Mutations in a nanobody against HypA

The target is the bacterial hydrogenase maturation factor HypA: MQELIRQEEIINDIATQISRHKIHSAVKVKFKVGRLTNITEKVLLDLFIKAVGRNNLQPDMAIEIEWMPARLKCNSCGASAETGYVCPACKSEDLKVISGEEFFLENVYY

The starting nanobody, numbered sequentially rather than by an antibody scheme: QVQLQESGGGSVQAGGSLRLSCVASGSVSGILYMDWYRQAPGKQRELVAGISDDGITDYGDFVKGRFTISRDNAKNTVYLQMDSLKPEDTAVYYCAAFQLLRGLRIRQYWGHGTQVTVSS

Predicted starting complex, target first:
Amino acid sequence: MQELIRQEEIINDIATQISRHKIHSAVKVKFKVGRLTNITEKVLLDLFIKAVGRNNLQPDMAIEIEWMPARLKCNSCGASAETGYVCPACKSEDLKVISGEEFFLENVYY
Amino acid sequence: QVQLQESGGGSVQAGGSLRLSCVASGSVSGILYMDWYRQAPGKQRELVAGISDDGITDYGDFVKGRFTISRDNAKNTVYLQMDSLKPEDTAVYYCAAFQLLRGLRIRQYWGHGTQVTVSS
């Protein structure tokens, strides 16, 4: 249930982000996608195509993905982490995400 | 390059059936969707049915329930079974393929179309 709601939210977010662009004229789009989103290349492509409609895309359009690394910082001790849900130094679960939750259309090229 | 060849079009009476086929040939790796579209004179092209590489189907609102898309992966062929045809189904029917190439480049291919005519 939570996964289905999340995918619908992602589709709507993509649709909102592209609403001000002439995607049917684009030759390339670039996304930034954080590793903590757990979005795979296949899932991103399927959701993007669903949001736009596959008949609304230029032939030979390119999709570029920049994968943003997971970076977390412990609020308790200040240690850095790249994965996980507990601090590797102090075992606190109070981690702040510095990067890795990105999901946005960065550029559209014509 | 992917080449698409439609067949199975023709003329039928209202209430009749037709089965369209589309064979994909050439560099067919990476085809995500194979679709049927139609375009009647003076109207815009519209999706009739599509099928993904995973076998997930979708249909235009106006044709769901009367038409069935299916796929034979061994033959690189998609079929559109059209039942209970109506005169408003008269159009040129196009096969399309949506391919993802290495480097995340999208390619779309279109067949030349096959005429379907439904008489009252």

All structures and outcomes below come from computer prediction, not from experiment.

1. Changing leucine 32 to valine and tyrosine 33 to phenylalanine in CDR1 gives a mutant that ranks worse than its parent, the starting design. Leu32 has no stable target contact in the parent, while Tyr33 rests against target Arg54. The mutant cannot be placed reliably, so the contacts leave the cause open.

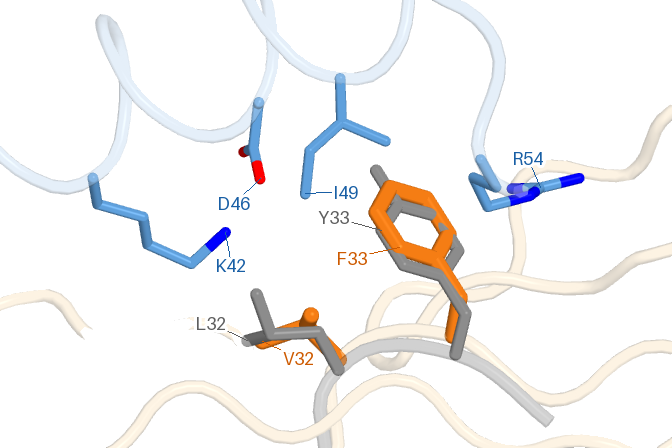
Tyrosine 33 to phenylalanine and leucine 32 to valine near target Lys42, Asp46, Ile49 and Arg54, with old side chains gray, new ones orange and the target blue. In every panel, a dashed line is a polar contact in that particular model; only those that persist from model to model count as bonds in the text.

2. With aspartate 54 to glutamate in CDR2 and arginine 105 to isoleucine in CDR3, predicted binding is much stronger. The longer Glu54 gains a salt bridge to target Lys42, despite nearing the like-charged Asp46. Ile105 gives up arginine's hydrogen bond to the target Asp60 backbone and lies against Asp60 and Ala62, where a β-branched residue may suit the target's strand. Either change could be responsible, and both pass into the new parent.

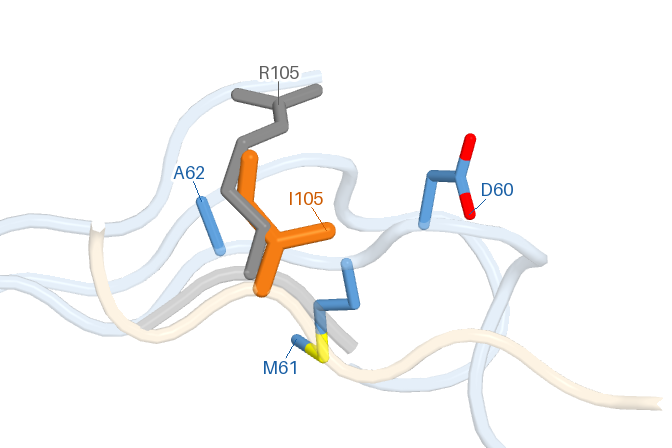
Arginine 105 to isoleucine, with target Asp60, Met61 and Ala62.

3. The mutant carrying isoleucine 106 to leucine and arginine 107 to serine ranks worse. Leu106 preserves the packing on target Ile49 and Ile63 and the backbone hydrogen bonds to Asp60 and Met61. Ser107 replaces a salt bridge to target Asp60 with a hydrogen bond, making the lost charge pairing the likelier cost.

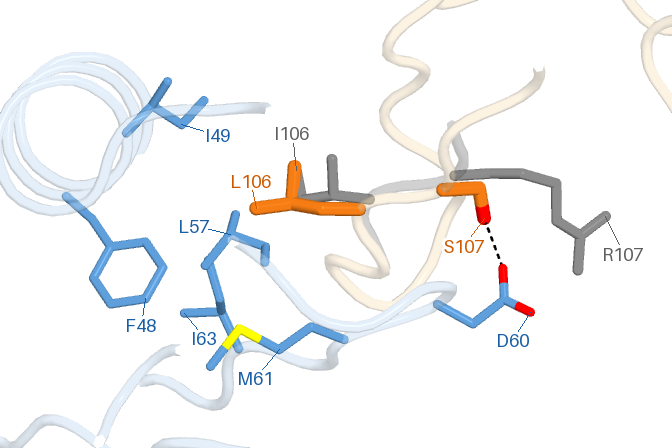
Isoleucine 106 to leucine and arginine 107 to serine, with target Phe48, Ile49, Leu57, Asp60, Met61 and Ile63.

4. Phenylalanine 98 to tyrosine and leucine 104 to methionine, both in CDR3, leave the ranking essentially unchanged. Either ring lies against target Arg54. The flexible, nonpolar Met104 retains leucine's contacts with target Glu41, Ile63 and Ile65 and also reaches Leu45, without evident benefit. The parent stays.

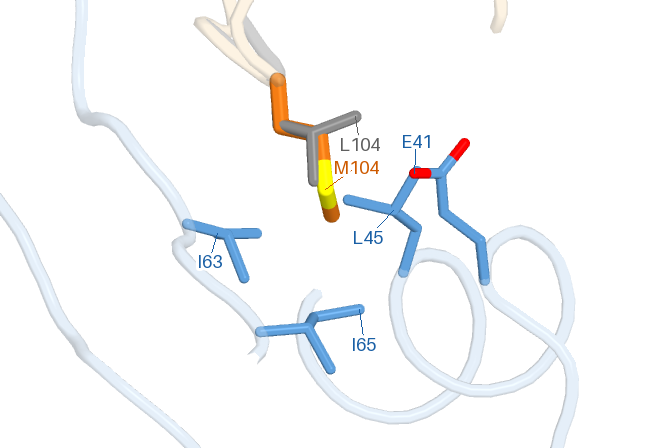
Leucine 104 to methionine, with target Glu41, Leu45, Ile63 and Ile65.

5. Aspartate 35 to glutamine in CDR1, together with isoleucine 106 to tryptophan, makes predicted binding much weaker, and no reliable complex emerges. Glutamine lacks the charge for Asp35's salt bridge to target Arg54. Tryptophan may also be too bulky for the space Ile106 fills against target Ile49 and Ile63.

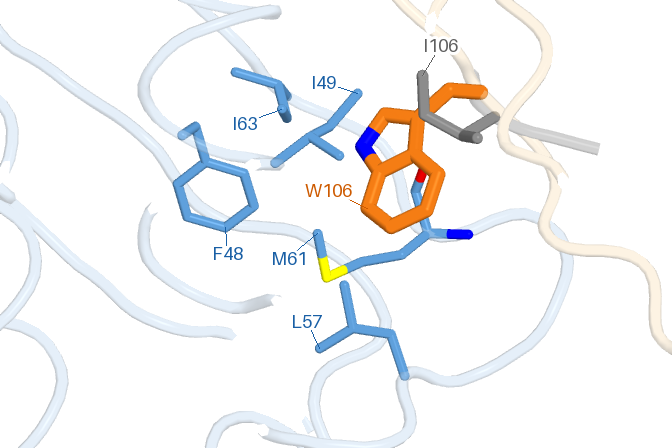
Isoleucine 106 to tryptophan, with target Phe48, Ile49, Leu57, Met61 and Ile63.

6. Pairing glutamate 54 to glutamine with leucine 104 to isoleucine ranks far worse and leaves the binding mode uncertain. Gln54 cannot form the salt bridge to target Lys42. Isoleucine branches closer to the backbone than leucine does, and may fit poorly against target Glu41, Ile63 and Ile65.

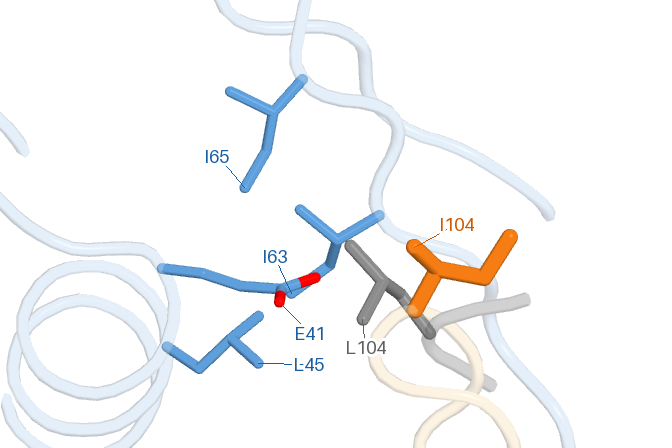
Leucine 104 to isoleucine, with target Glu41, Leu45, Ile63 and Ile65.

7. Tyrosine 33 to tryptophan with phenylalanine 98 to tyrosine ranks better and becomes the parent. Trp33 keeps a hydrogen bond to target Asp46, and its broader ring covers Asp46, Ile49 and Lys50 instead of Ile49 and Arg54. Tyr98 moves from target Arg54 to Ile49 and Gly53, hydrogen bonding to the latter's backbone. The nanobody shifts, and its Asp35 loses the Arg54 salt bridge. Tyr98 brought no gain in mutant 4, which points to Trp33 without isolating it.

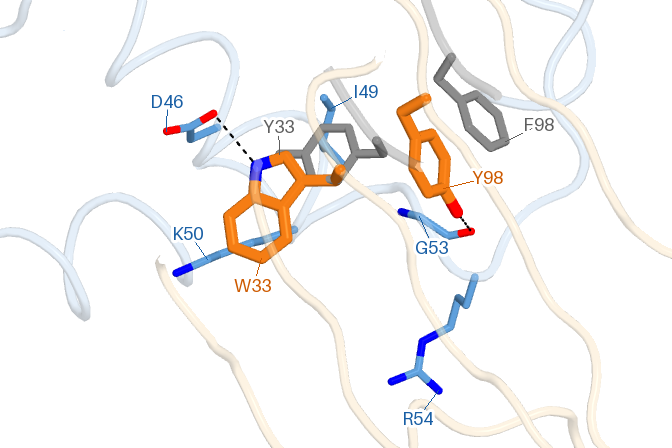
Tyrosine 33 to tryptophan and phenylalanine 98 to tyrosine, with target Asp46, Ile49, Lys50, Gly53 and Arg54.

8. After glycine 103 to alanine and isoleucine 105 to proline, predicted binding is much weaker, with no dependable placement. In the parent, Gly103 only grazes target Ile63, and Ile105 lies against Asp60 and Ala62. Both replacements restrict the backbone, and proline in particular could distort the stretch of CDR3 that pairs with the target's strand.

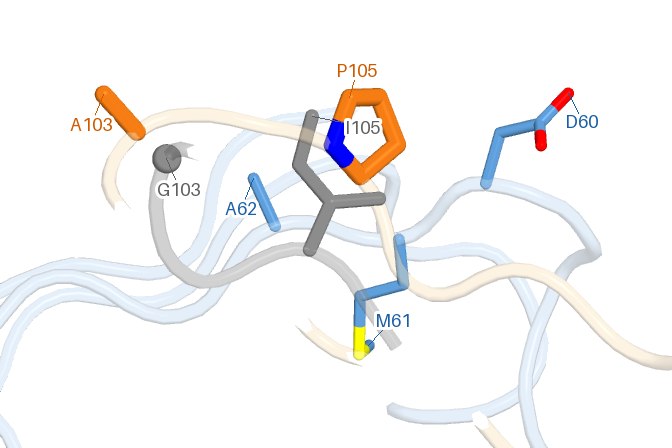
Isoleucine 105 to proline and glycine 103 to alanine, with target Asp60, Met61 and Ala62.

9. Leucine 104 to serine plus glutamine 108 to threonine ranks far worse, and the model finds no convincing complex. Small, polar serine is a poor substitute for leucine against target Ile63 and Ile65. Threonine is probably too short to reproduce Gln108's hydrogen bonds to the target backbone at Gly53, Asn55 and Leu57.

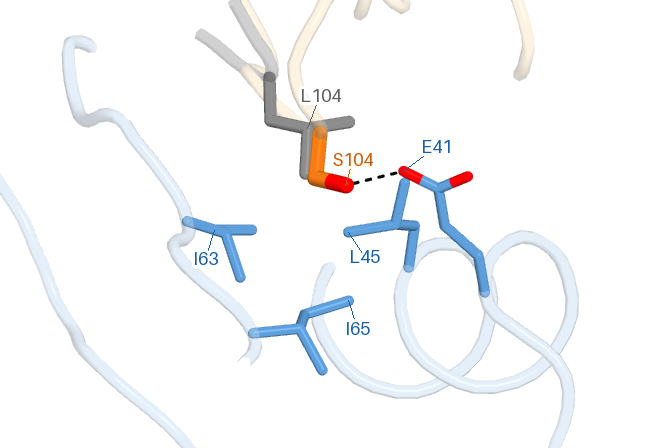
Leucine 104 to serine, with target Glu41, Leu45, Ile63 and Ile65.

10. Predicted binding is much weaker with glutamate 54 to serine and leucine 104 to isoleucine. The nanobody shifts, and Ser54 hydrogen bonds to target Asp46 in place of the Lys42 salt bridge. Ile104 keeps its backbone bond to target Ile63 but loses the packing on Glu41, Ile63 and Ile65. This supports a shape mismatch, although both Ile104 mutants also remove the charge at binder position 54.

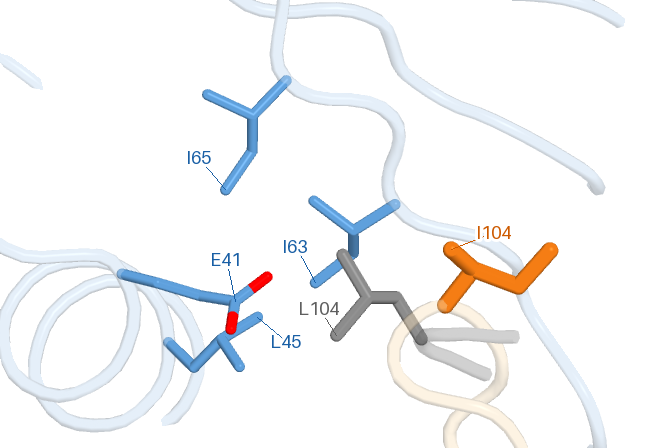
Leucine 104 to isoleucine, with target Glu41, Leu45, Ile63 and Ile65.

11. Returning tryptophan 33 to tyrosine while changing tyrosine 98 to leucine ranks far worse. Tyr33 trades target Lys50 for Arg54 and no longer packs against Asp46. Leu98 touches target Ile49 and Arg54 but loses the hydrogen bond to Gly53. Binder Asp35 and Asp58 gain salt bridges to Arg54, yet these apparently cannot make up for the reduced aromatic surface.

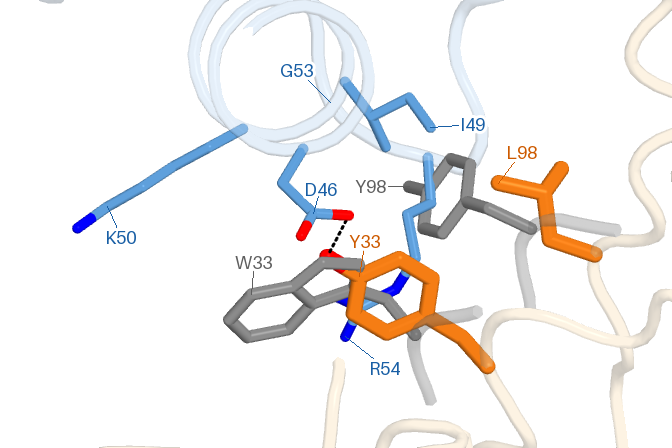
Tryptophan 33 to tyrosine and tyrosine 98 to leucine, with target Asp46, Ile49, Lys50, Gly53 and Arg54.

12. Leucine 32 to tyrosine, combined with aspartate 53 to leucine in CDR2, gives much weaker predicted binding and no trustworthy structure. The parent's Leu32 sits against target Leu45 and Ile49, where a ring may be crowded. Leu53 also removes the charge that pairs with target Lys42.

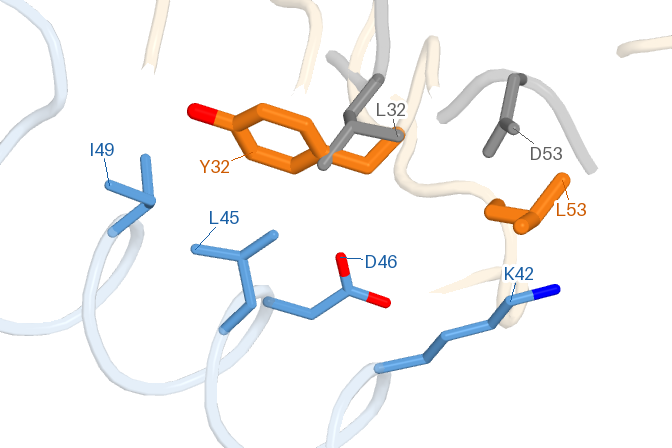
Leucine 32 to tyrosine and aspartate 53 to leucine, with target Lys42, Leu45, Asp46 and Ile49.

13. Leucine 32 to glutamine and aspartate 58 to isoleucine in CDR2 rank about level with the parent, which is retained. Gln32 exchanges packing on target Leu45 and Ile49 for a hydrogen bond to Lys42, while Ile58 touches target Lys50 as aspartate does. Binder Glu54 loses both its salt bridge and its unfavorable approach to Asp46, so gains and losses may cancel.

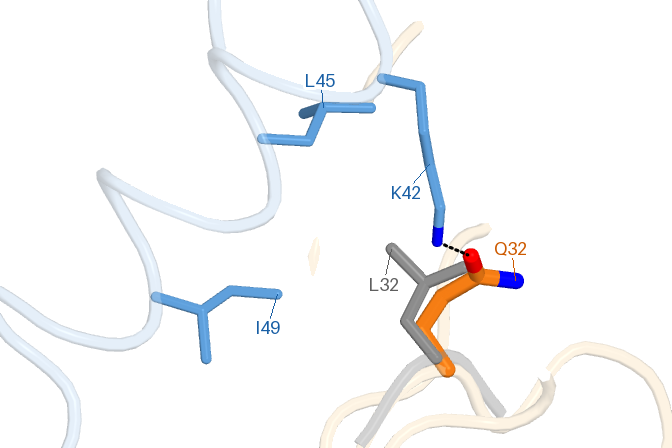
Leucine 32 to glutamine, with target Lys42, Leu45 and Ile49.

14. Glycine 30 to asparagine in CDR1 and tyrosine 98 to phenylalanine strengthen predicted binding, and both are carried forward. Neither Gly30 nor Asn30 has a stable target contact. Phe98 leaves target Ile49 and Gly53 for Arg54, which binder Trp33 and Asp35 now also touch, and Trp33's hydrogen bond moves to the Asp46 backbone. Closer packing around Arg54 may explain the gain, though an indirect effect of Asn30 remains possible.

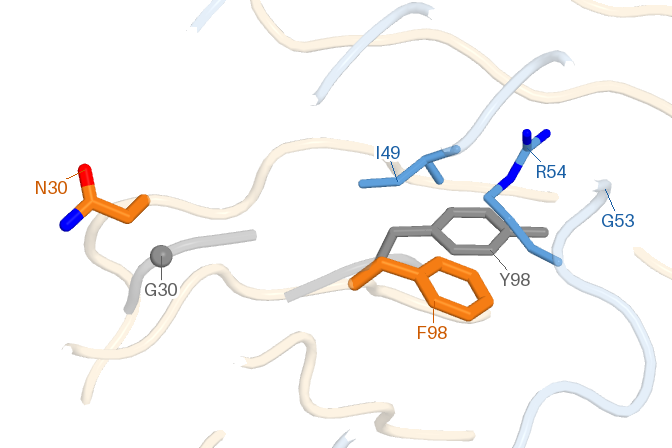
Tyrosine 98 to phenylalanine and glycine 30 to asparagine, with target Ile49, Gly53 and Arg54.

15. The mutant with aspartate 58 to glutamate and leucine 100 to valine in CDR3 ranks far worse. Glu58 keeps the salt bridge to target Arg54, and Val100 still touches target Leu45. However, binder Trp33 loses its hold on Asp46, Ile49 and Lys50, and binder Glu54 nears the like-charged Asp46. Altered side-chain lengths may thus disturb neighboring contacts even when their own survive.

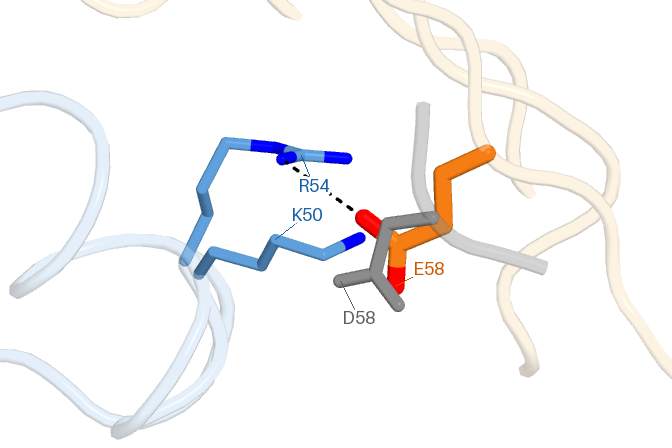
Aspartate 58 to glutamate, with target Lys50 and Arg54.

16. With leucine 32 to aspartate and leucine 104 to methionine, predicted binding is much weaker and the placement unresolved. The parent's Leu32 rests on target Lys42, and its Leu104 on Glu41, Ile63 and Ile65. Because mutant 4 tolerates Met104, suspicion falls on Asp32, which adds negative charge near target Asp46 and the binder's own Asp53 and Glu54.

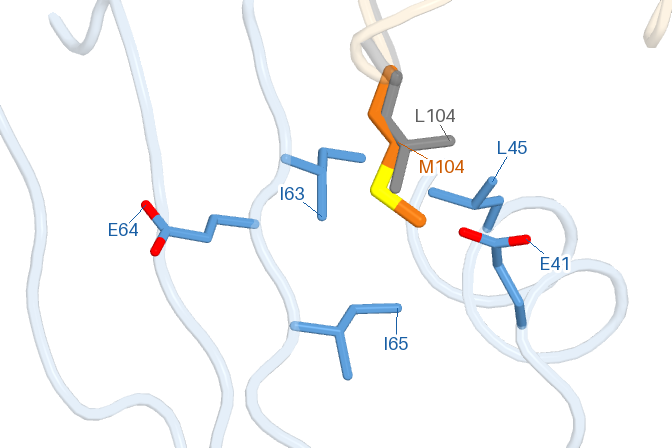
Leucine 104 to methionine, with target Glu41, Leu45, Ile63, Glu64 and Ile65.

Mutant 14 is the best design overall and ranks far better than the start, with a confidently predicted interface. It carries glycine 30 to asparagine, tyrosine 33 to tryptophan, aspartate 54 to glutamate and arginine 105 to isoleucine.

Its sequence is: QVQLQESGGGSVQAGGSLRLSCVASGSVSNILWMDWYRQAPGKQRELVAGISDEGITDYGDFVKGRFTISRDNAKNTVYLQMDSLKPEDTAVYYCAAFQLLRGLIIRQYWGHGTQVTVSS

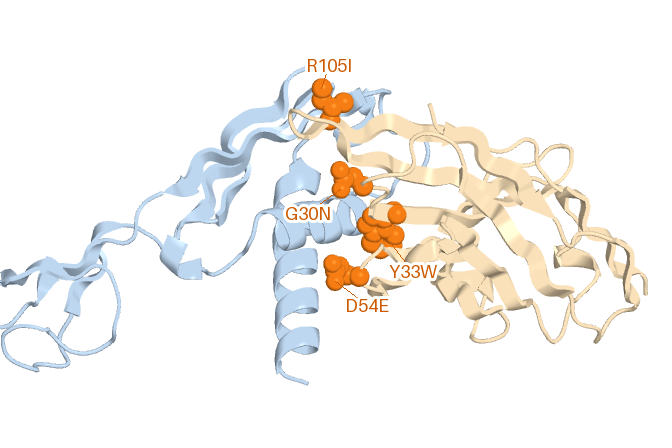
The final complex, with the target pale blue, the nanobody pale orange and side chains that differ from the start as orange spheres.

Against HypA, the predictions favor a CDR3 whose backbone pairs with the target strand at Asp60, Met61 and Ile63. This segment does best with leucine or perhaps methionine at 104, isoleucines at 105 and 106, a positive Arg107 facing target Asp60, and Gln108 reaching the target's loop backbone. Over the target's helix and adjoining loop, the favored binder residues are the aromatic Trp33 and Phe98, with Leu100 against target Leu45. Binder Asp35 and Asp58 pair with target Arg54, and binder Asp53 with Lys42, whereas Glu54's salt bridge is absent from the final model.

The predictions disfavor serine or isoleucine at 104, proline at 105, tryptophan at 106, leucine at 98, aspartate or tyrosine at 32, and loss of charge at 35, 53 or 107. Even the conservative pair Glu58 and Val100 fares poorly. Since every mutation comes with a partner, each of these single-position preferences remains an inference.